Researcher: How does an antibody grip a mostly helical surface where exposed hydrophobic side chains lie among charged and polar ones? That is the problem at this site on DegU, a bacterial transcriptional regulator.

The target sequence is: MEKLPQKPPEELILTGLVDTLELLVAQAQAYERALPLDNYPARAAVAMLGELARQALSEARDVAARVTPSTPAAHPFSPREYQVLTLVAQGLTNREIAYRLGISDRTVQFHINMIFNKTGAQSRTEAVAMALSRRWLEVET

The starting antibody Fv is: VH: QVQLVQSGAEVKKPGASVKVSCKASGYTSTEILMHWVRQAPGQGLEWMGYIDPEDGEIKYNEKFKGKATMTSDTSASTAYMELSSLRSDDTAVYYCARMDLDKGDGMDYWGQGTTVTVSS VL: DIVMTQSPSTLSASVGDRVTITCKASQSVDDLLAWYQQKPGKAPKLLISDATTLQSGVPSRFSGSGSGTEFTLTISSLQPDDFATYFCQQFLLLPFTFGQGTKLEIK

The predicted pose of the binder on its target:
């Protein structure tokens, strides 16, 4: 395992802020799906909170882009591995990924196995978590 | 229909280099890996690595890192493997072999092999 | 590296015999295993992919079985054309290692 350089404190704070806002947007979406359709006051409040969270997330990402070096962080994945990992992070199954990319389930699993070889992960969830923590991968909402 | 044709046999002196070519024809799939496999005289098969000709991704067996250099020329449908600083124990037959990721784990088409002989 | 160990190293058998060749992995490789046949002076030929899938054009007397750490290649009724060396190869963990080979000699 090779140690990465320490990030500046500002980058660590912004990463934490973006992660928190992403969670907040996800929670608002979950409540919107769970609330009864005729509970207009609760649905309106959740919609407002969701909109505010999305706006704050957009602003935080803009600030992070200006503070972070313009050069993207290097990652060890091939272009195909990166495509596959991105879709795994979105919660797609092998069949869904295969259909989206126009390849077989078997080819998808091969790339997942190569991702495991590169990360040391033993599961899809672990591989995604490792890649997100290393900023090798970004998940878009 | 699928065919892999390798360059001819080579005789080299220690310290020289050799570049083996592998020209592919007869297929259009994009999920192909080109593997290289070594077989020393009277010995078994050793996996050396693969190259993905579409994006140039390469995986080496660590045993051959620094010895072998894999490249490809997509416009010529040709994969190459260069062996540097040759020694007598590099004497072997070198195969290129195709793996179609959509068809399963295994190399379904092989080149005829290129014999590289290193002698003083 | 995953070590693939084949047994026996050499096998002598008569035409018509049932022959079994074993490949053992030092750790699980799931079903990501291929079998090859190689005749003297020729490139290897893929017989079996994914432990059990018979390749097109391969005679039905060949079959593969196993998963995890132990795999077998079986020839149900040995023919003269089956004189060759057989190799297994795993595709789970880099480097994609081969077994050391089993030479099948016909009596």

Modeller: The structures and binding outcomes here are computational predictions, and none has been measured. Numbering is sequential along each chain; antibody residues are marked heavy-chain or light-chain, and all others are DegU's. Initially, hydrophobic antibody residues surround Phe110 and Met114, while acidic ones pair with Arg80, Arg106 and Lys118.

Researcher: What happens with heavy-chain Y50R and light-chain D50G?

Modeller: They are expected to reduce affinity sharply, so the start remains the running best. The tyrosine lies against Phe110, and the aspartate forms a salt bridge with Arg106. The variant cannot be placed reliably, so its contacts are unknown, and either mutation could be responsible.

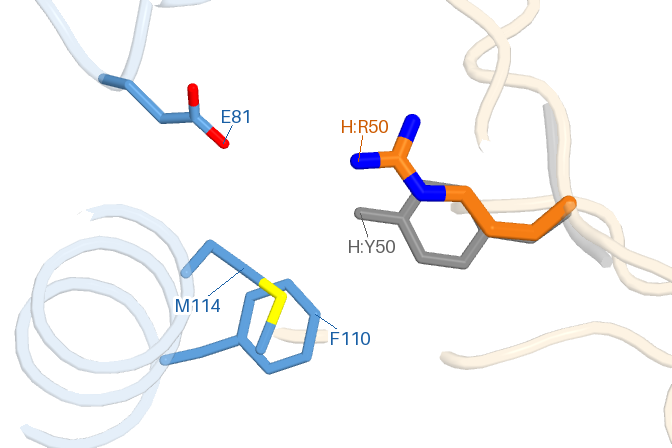
Heavy-chain Y50R is overlaid on the earlier pose near Glu81, Phe110 and Met114, with the old side chain gray, the new orange and target residues blue. Here and below, any dashes link polar atoms that lie close in one sampled model; the text goes by what most predictions agree on, which may be fewer bonds.

Researcher: And heavy-chain E31I with L101Q?

Modeller: This pair is expected to hurt badly. The CDR-H1 glutamate pairs with Arg80, and the CDR-H3 leucine rests against Thr107 and Phe110. No dependable pose emerges, but removing the charge and making a hydrophobic contact polar plausibly mismatches both patches.

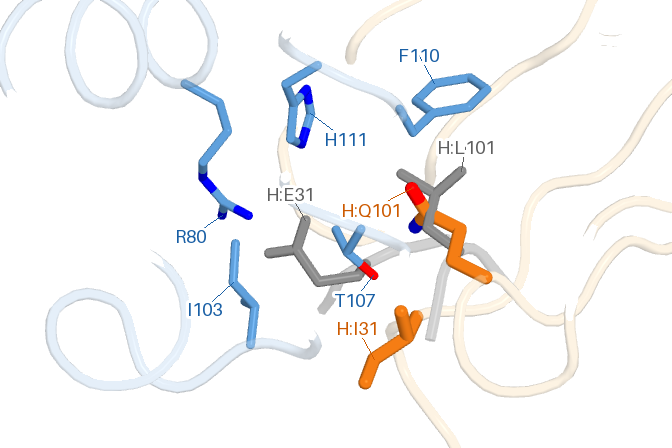
Heavy-chain E31I and L101Q appear with Arg80, Ile103, Thr107, Phe110 and His111.

Researcher: What about heavy-chain K103A?

Modeller: Predicted affinity is essentially unchanged, and the mutation is not kept. Lysine and alanine both only graze Arg106. The pose shifts and heavy-chain Asp102 loses its backbone hydrogen bond to Thr107, apparently at little cost.

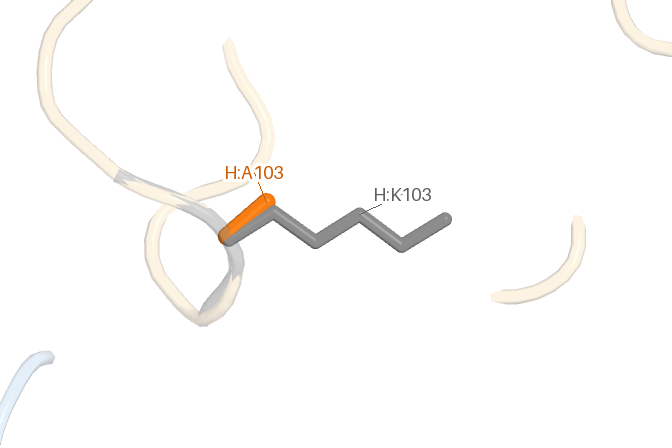
Heavy-chain K103A is shown with the old binder overlaid on the new pose.

Researcher: How does light-chain L94K fare?

Modeller: A large drop in affinity is expected. This CDR-L3 leucine nestles against Met114 and Asn117, and its backbone hydrogen-bonds to Asn117. The variant's placement is uncertain, but a charge probably suits this hydrophobic contact poorly.

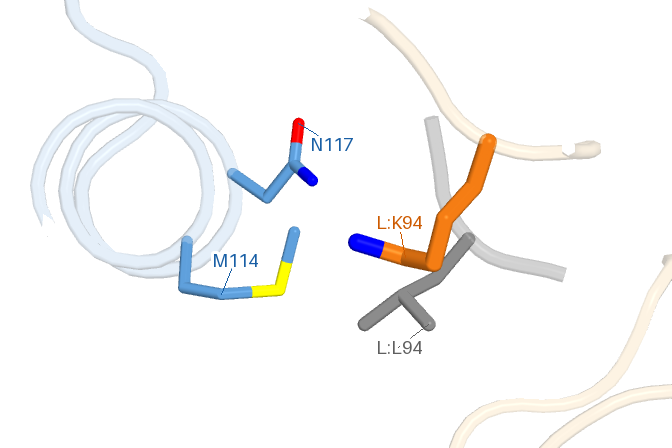
Light-chain L94K appears beside Met114 and Asn117.

Researcher: What do heavy-chain E57D and light-chain L93R do?

Modeller: They are expected to enhance affinity, and this design becomes the running best. The shorter acid still meets Ser78, but loses the Lys118 salt bridge and sits near negatively charged Glu81. The arginine brushes Phe116 and Asn117, where leucine brushed Asn117. The pose shifts, and heavy-chain Leu101 and Asp102 lose backbone hydrogen bonds to Thr107. These contacts do not explain the gain.

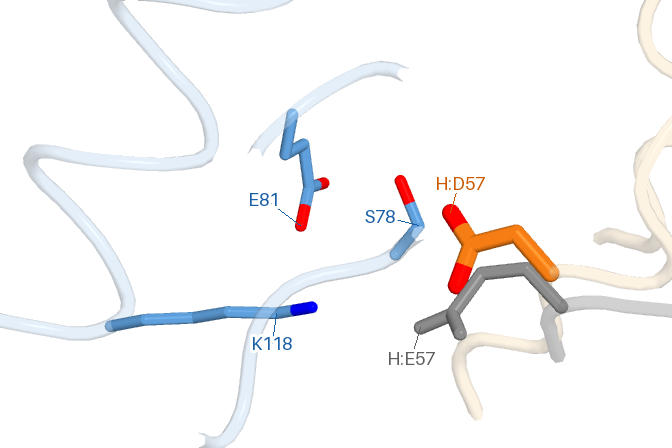
Heavy-chain E57D appears with Ser78, Glu81 and Lys118.

Researcher: And heavy-chain E31W with light-chain D50E?

Modeller: That combination is expected to hurt. Tryptophan lies against Arg80, Ile103, Thr107 and His111 but gives up the Arg80 salt bridge, although heavy-chain Asp52 and Asp55 now engage that arginine. Light-chain Glu50 keeps the bridge to Arg106, while heavy-chain Asp105 loses its own. The rearranged charge pairs may be less favorable.

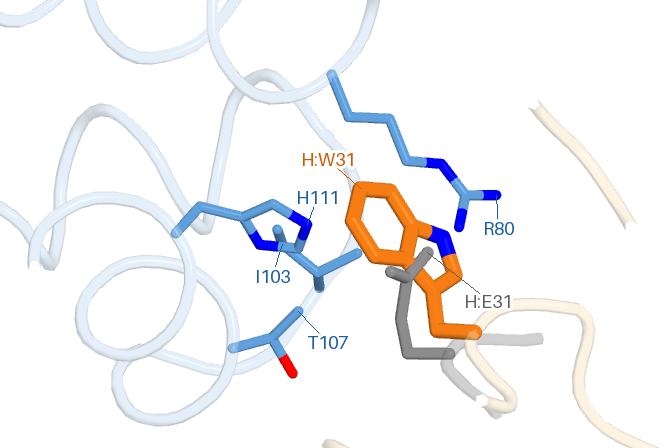
Heavy-chain E31W is shown with Arg80, Ile103, Thr107 and His111.

Researcher: What about heavy-chain M99V?

Modeller: It is expected to reduce affinity. Methionine reaches from CDR-H3 to Phe110, whereas valine makes no consistent target contact. Both are hydrophobic, so reach seems to matter.

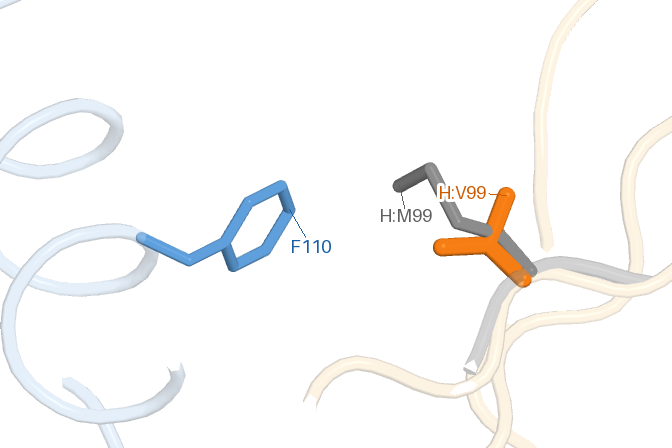
Heavy-chain M99V appears beside Phe110.

Researcher: How about heavy-chain K59Y with light-chain R93K?

Modeller: These are expected to help, and both carry forward. Heavy-chain Lys59 pairs with Glu81 but sits against positively charged Lys118. Tyrosine has no lasting target contact, and heavy-chain Asp57 now bridges to Lys118, although heavy-chain Tyr50 leaves Phe110. Light-chain Lys93 only skims Asn117. Relief of repulsion is plausible, but neither mutation is isolated.

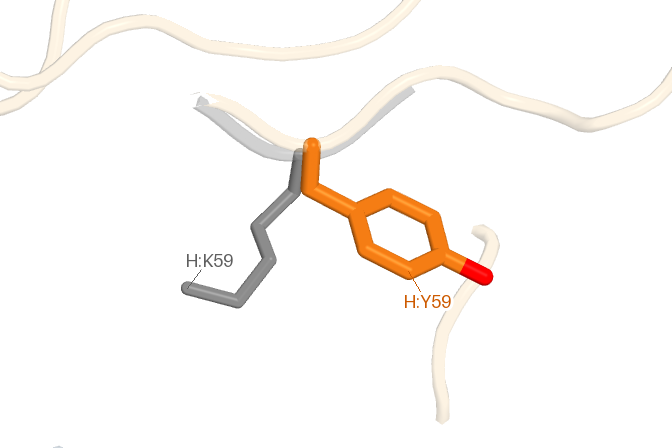
Heavy-chain K59Y is shown with the old binder overlaid on the new pose.

Researcher: What follows from heavy-chain D55Y and L101S?

Modeller: Affinity is expected to fall steeply. Tyrosine keeps the aspartate's contact with Pro79 and adds Arg80. Serine hydrogen-bonds to Thr107 and still meets Phe110, but light-chain Phe96 loses that ring. Thinner hydrophobic cover around Phe110 may outweigh the additions.

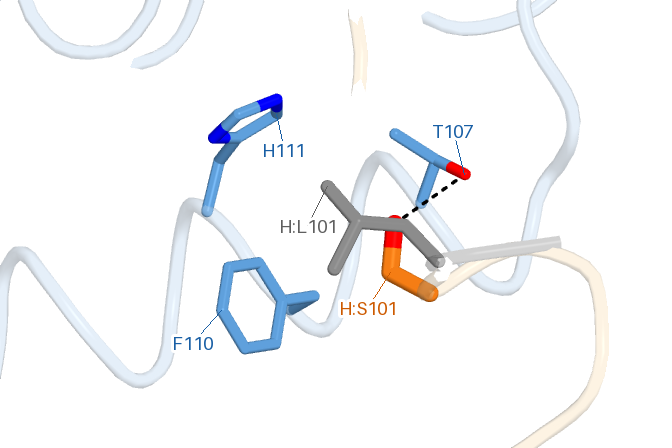
Heavy-chain L101S appears with Thr107, Phe110 and His111.

Researcher: And heavy-chain D105S?

Modeller: It is expected to be neutral, so the running best stands. The aspartate's salt bridge to Arg106 disappears, and serine offers no replacement. Perhaps light-chain Asp50 is partner enough for that arginine.

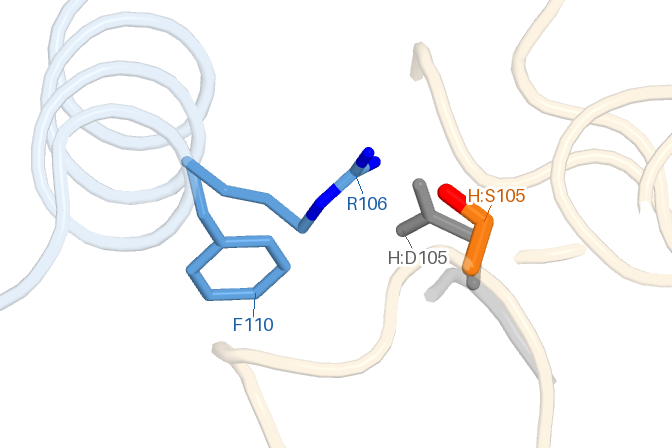
Heavy-chain D105S is shown with Arg106 and Phe110.

Researcher: What about heavy-chain L33F with D57Q?

Modeller: Together they are expected to reduce affinity greatly. Phenylalanine touches Phe110, as leucine does. Glutamine stays against Ser78 and avoids repelling Glu81, but forfeits the Lys118 bridge. That loss, or crowding by the larger ring, could be responsible.

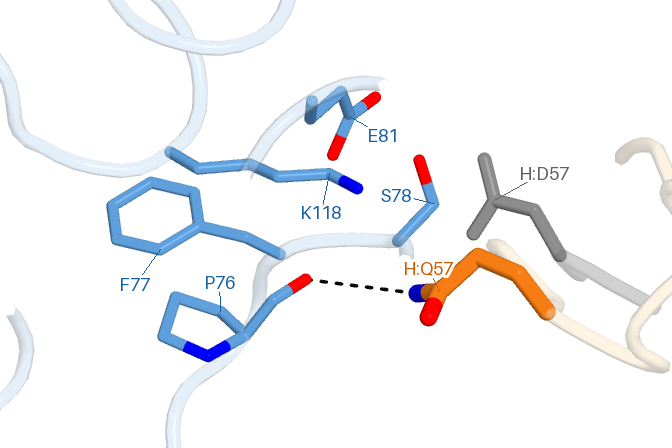
Heavy-chain D57Q appears with Pro76, Phe77, Ser78, Glu81 and Lys118.

Researcher: How does heavy-chain Y50F compare?

Modeller: No real change in affinity is expected, and tyrosine stays. It lightly touches Glu81, Met114 and Lys118, while phenylalanine settles against Met114. The hydroxyl appears dispensable.

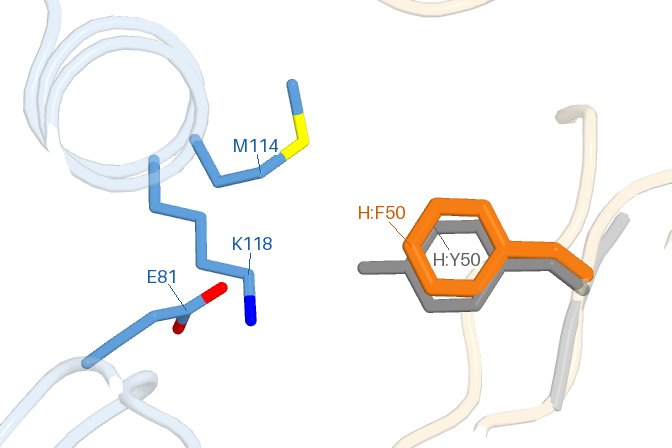
Heavy-chain Y50F is shown with Glu81, Met114 and Lys118.

Researcher: And heavy-chain L101G with light-chain F96P?

Modeller: They are expected to hurt severely. The leucine covers Thr107 and Phe110, and the phenylalanine covers Phe110 and Met114. There is no trustworthy pose for the variant, but glycine and proline remove hydrophobic surface and could reshape both loops.

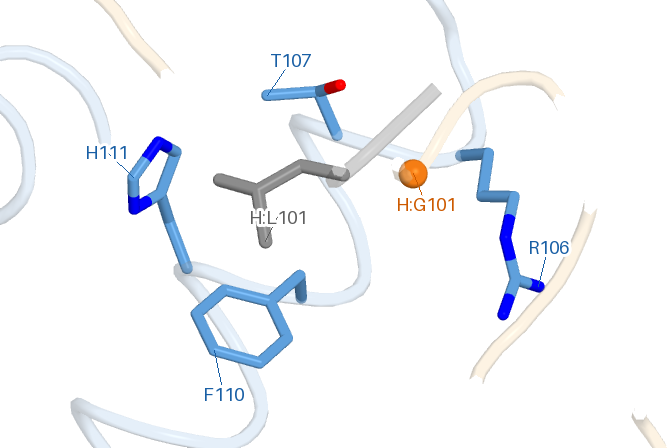
Heavy-chain L101G is overlaid on the earlier pose near Arg106, Thr107, Phe110 and His111.

Researcher: What do heavy-chain D105P and light-chain T53S do?

Modeller: Predicted affinity stays about level, and neither is kept. Proline reduces the Arg106 salt bridge to a glancing contact, again suggesting that this bridge is optional. Neither threonine nor serine engages DegU consistently.

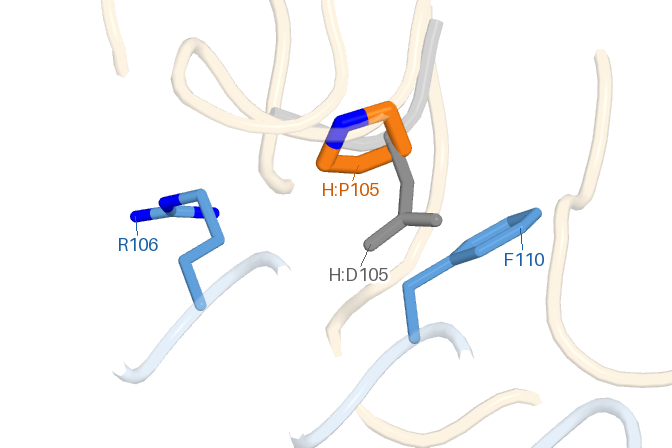
Heavy-chain D105P appears with Arg106 and Phe110.

Researcher: How about light-chain L92Y with K93H?

Modeller: This design is expected to reduce affinity. Tyrosine preserves the leucine's backbone hydrogen bond to Asn117, and histidine turns the lysine's faint contact with Asn117 into a hydrogen bond. The contacts leave the loss unexplained.

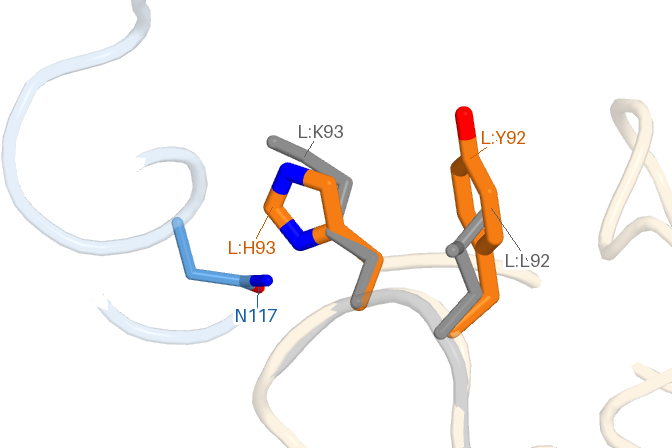
Light-chain L92Y and K93H appear beside Asn117, with the old binder overlaid on the new pose.

Researcher: And light-chain L92S with L94Y?

Modeller: The pair is expected to hurt. Both positions keep their backbone hydrogen bonds to Asn117, and tyrosine meets Met114 and Asn117 as leucine does. However, the pose shifts and heavy-chain Asp57 loses its Lys118 bridge, so the cost may be indirect.

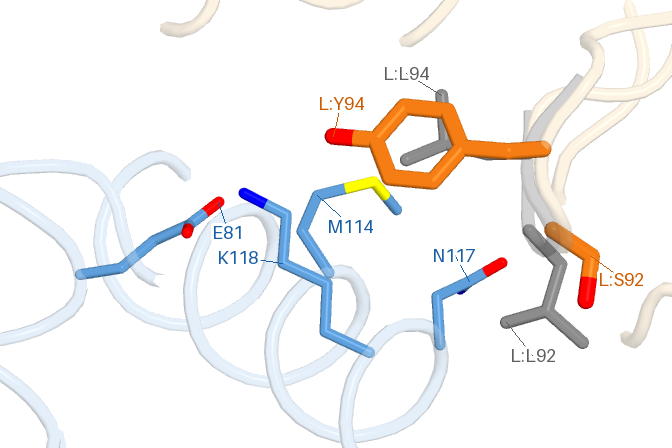
Light-chain L92S and L94Y appear with Glu81, Met114, Asn117 and Lys118, with the old binder overlaid on the new pose.

Researcher: What about light-chain L32W?

Modeller: It is expected to enhance affinity and joins the running best. The CDR-L1 leucine scarcely reaches Asn113, whereas tryptophan spreads across Arg106, Gln109 and Phe110. Its broad ring probably suits both the arginine and the aromatic neighbor. Light-chain Asp31 also gains a salt bridge to Arg106, while heavy-chain Glu31 and Asp102 gain hydrogen bonds to His111 and the Ser104 backbone, respectively.

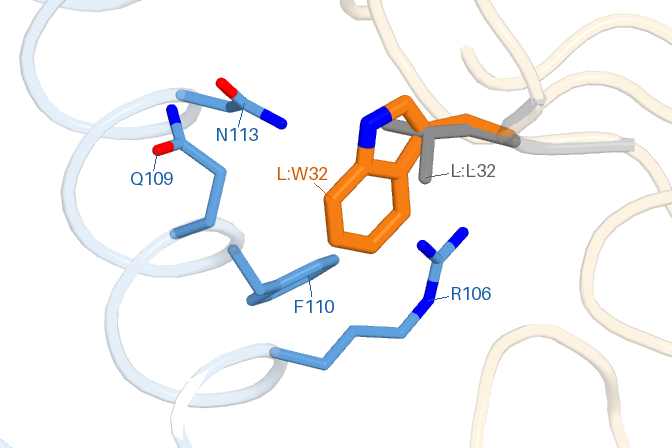
Light-chain L32W appears with Arg106, Gln109, Phe110 and Asn113, with the old binder overlaid on the new pose.

Researcher: Which design is best overall?

Modeller: The one that differs from the start by heavy-chain E57D and K59Y and light-chain L32W and L93K. Its predicted affinity is far better, and its interface is modelled with confidence.

Its sequence is: VH: QVQLVQSGAEVKKPGASVKVSCKASGYTSTEILMHWVRQAPGQGLEWMGYIDPEDGDIYYNEKFKGKATMTSDTSASTAYMELSSLRSDDTAVYYCARMDLDKGDGMDYWGQGTTVTVSS VL: DIVMTQSPSTLSASVGDRVTITCKASQSVDDWLAWYQQKPGKAPKLLISDATTLQSGVPSRFSGSGSGTEFTLTISSLQPDDFATYFCQQFLKLPFTFGQGTKLEIK

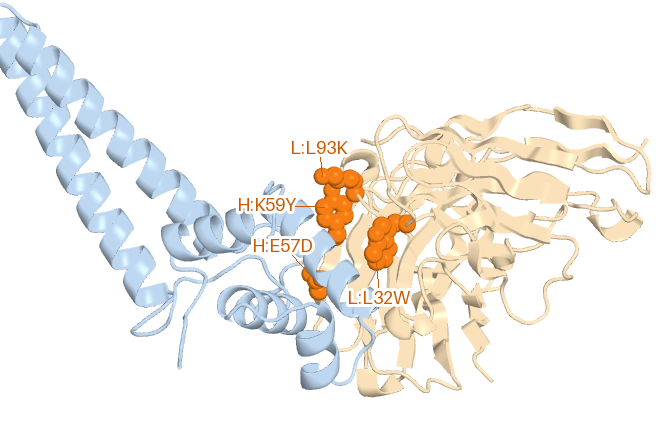
The final complex shows DegU in pale blue and the antibody in pale orange, with side chains that differ from the start as orange spheres.

Researcher: So what does this target want from a binder?

Modeller: The predictions favor hydrophobic cover over Phe110 and Met114, supplied by heavy-chain Leu33, Met99 and Leu101 and light-chain Trp32, Leu94 and Phe96. Single mutations give the clearest evidence, supporting a long side chain at heavy-chain 99, a broad aromatic at light-chain 32 and leucine over lysine at light-chain 94.

Around that core, they favor acids facing DegU's basic residues: heavy-chain Glu31 at Arg80, heavy-chain Asp57 at Lys118, and light-chain Asp31 and Asp50 at Arg106. Hydrogen bonds link CDR-H3 to Ser104 and Thr107, and the CDR-L3 backbone to Asn117. Heavy-chain 103 and 105 tolerate change.

Paired mutations suggest, less firmly, avoiding a positive charge beside Lys118, small or polar residues at heavy-chain 101, and replacement of light-chain Leu92. Added contacts alone do not assure better predicted affinity, especially when they displace a charge pair or uncover the hydrophobic core.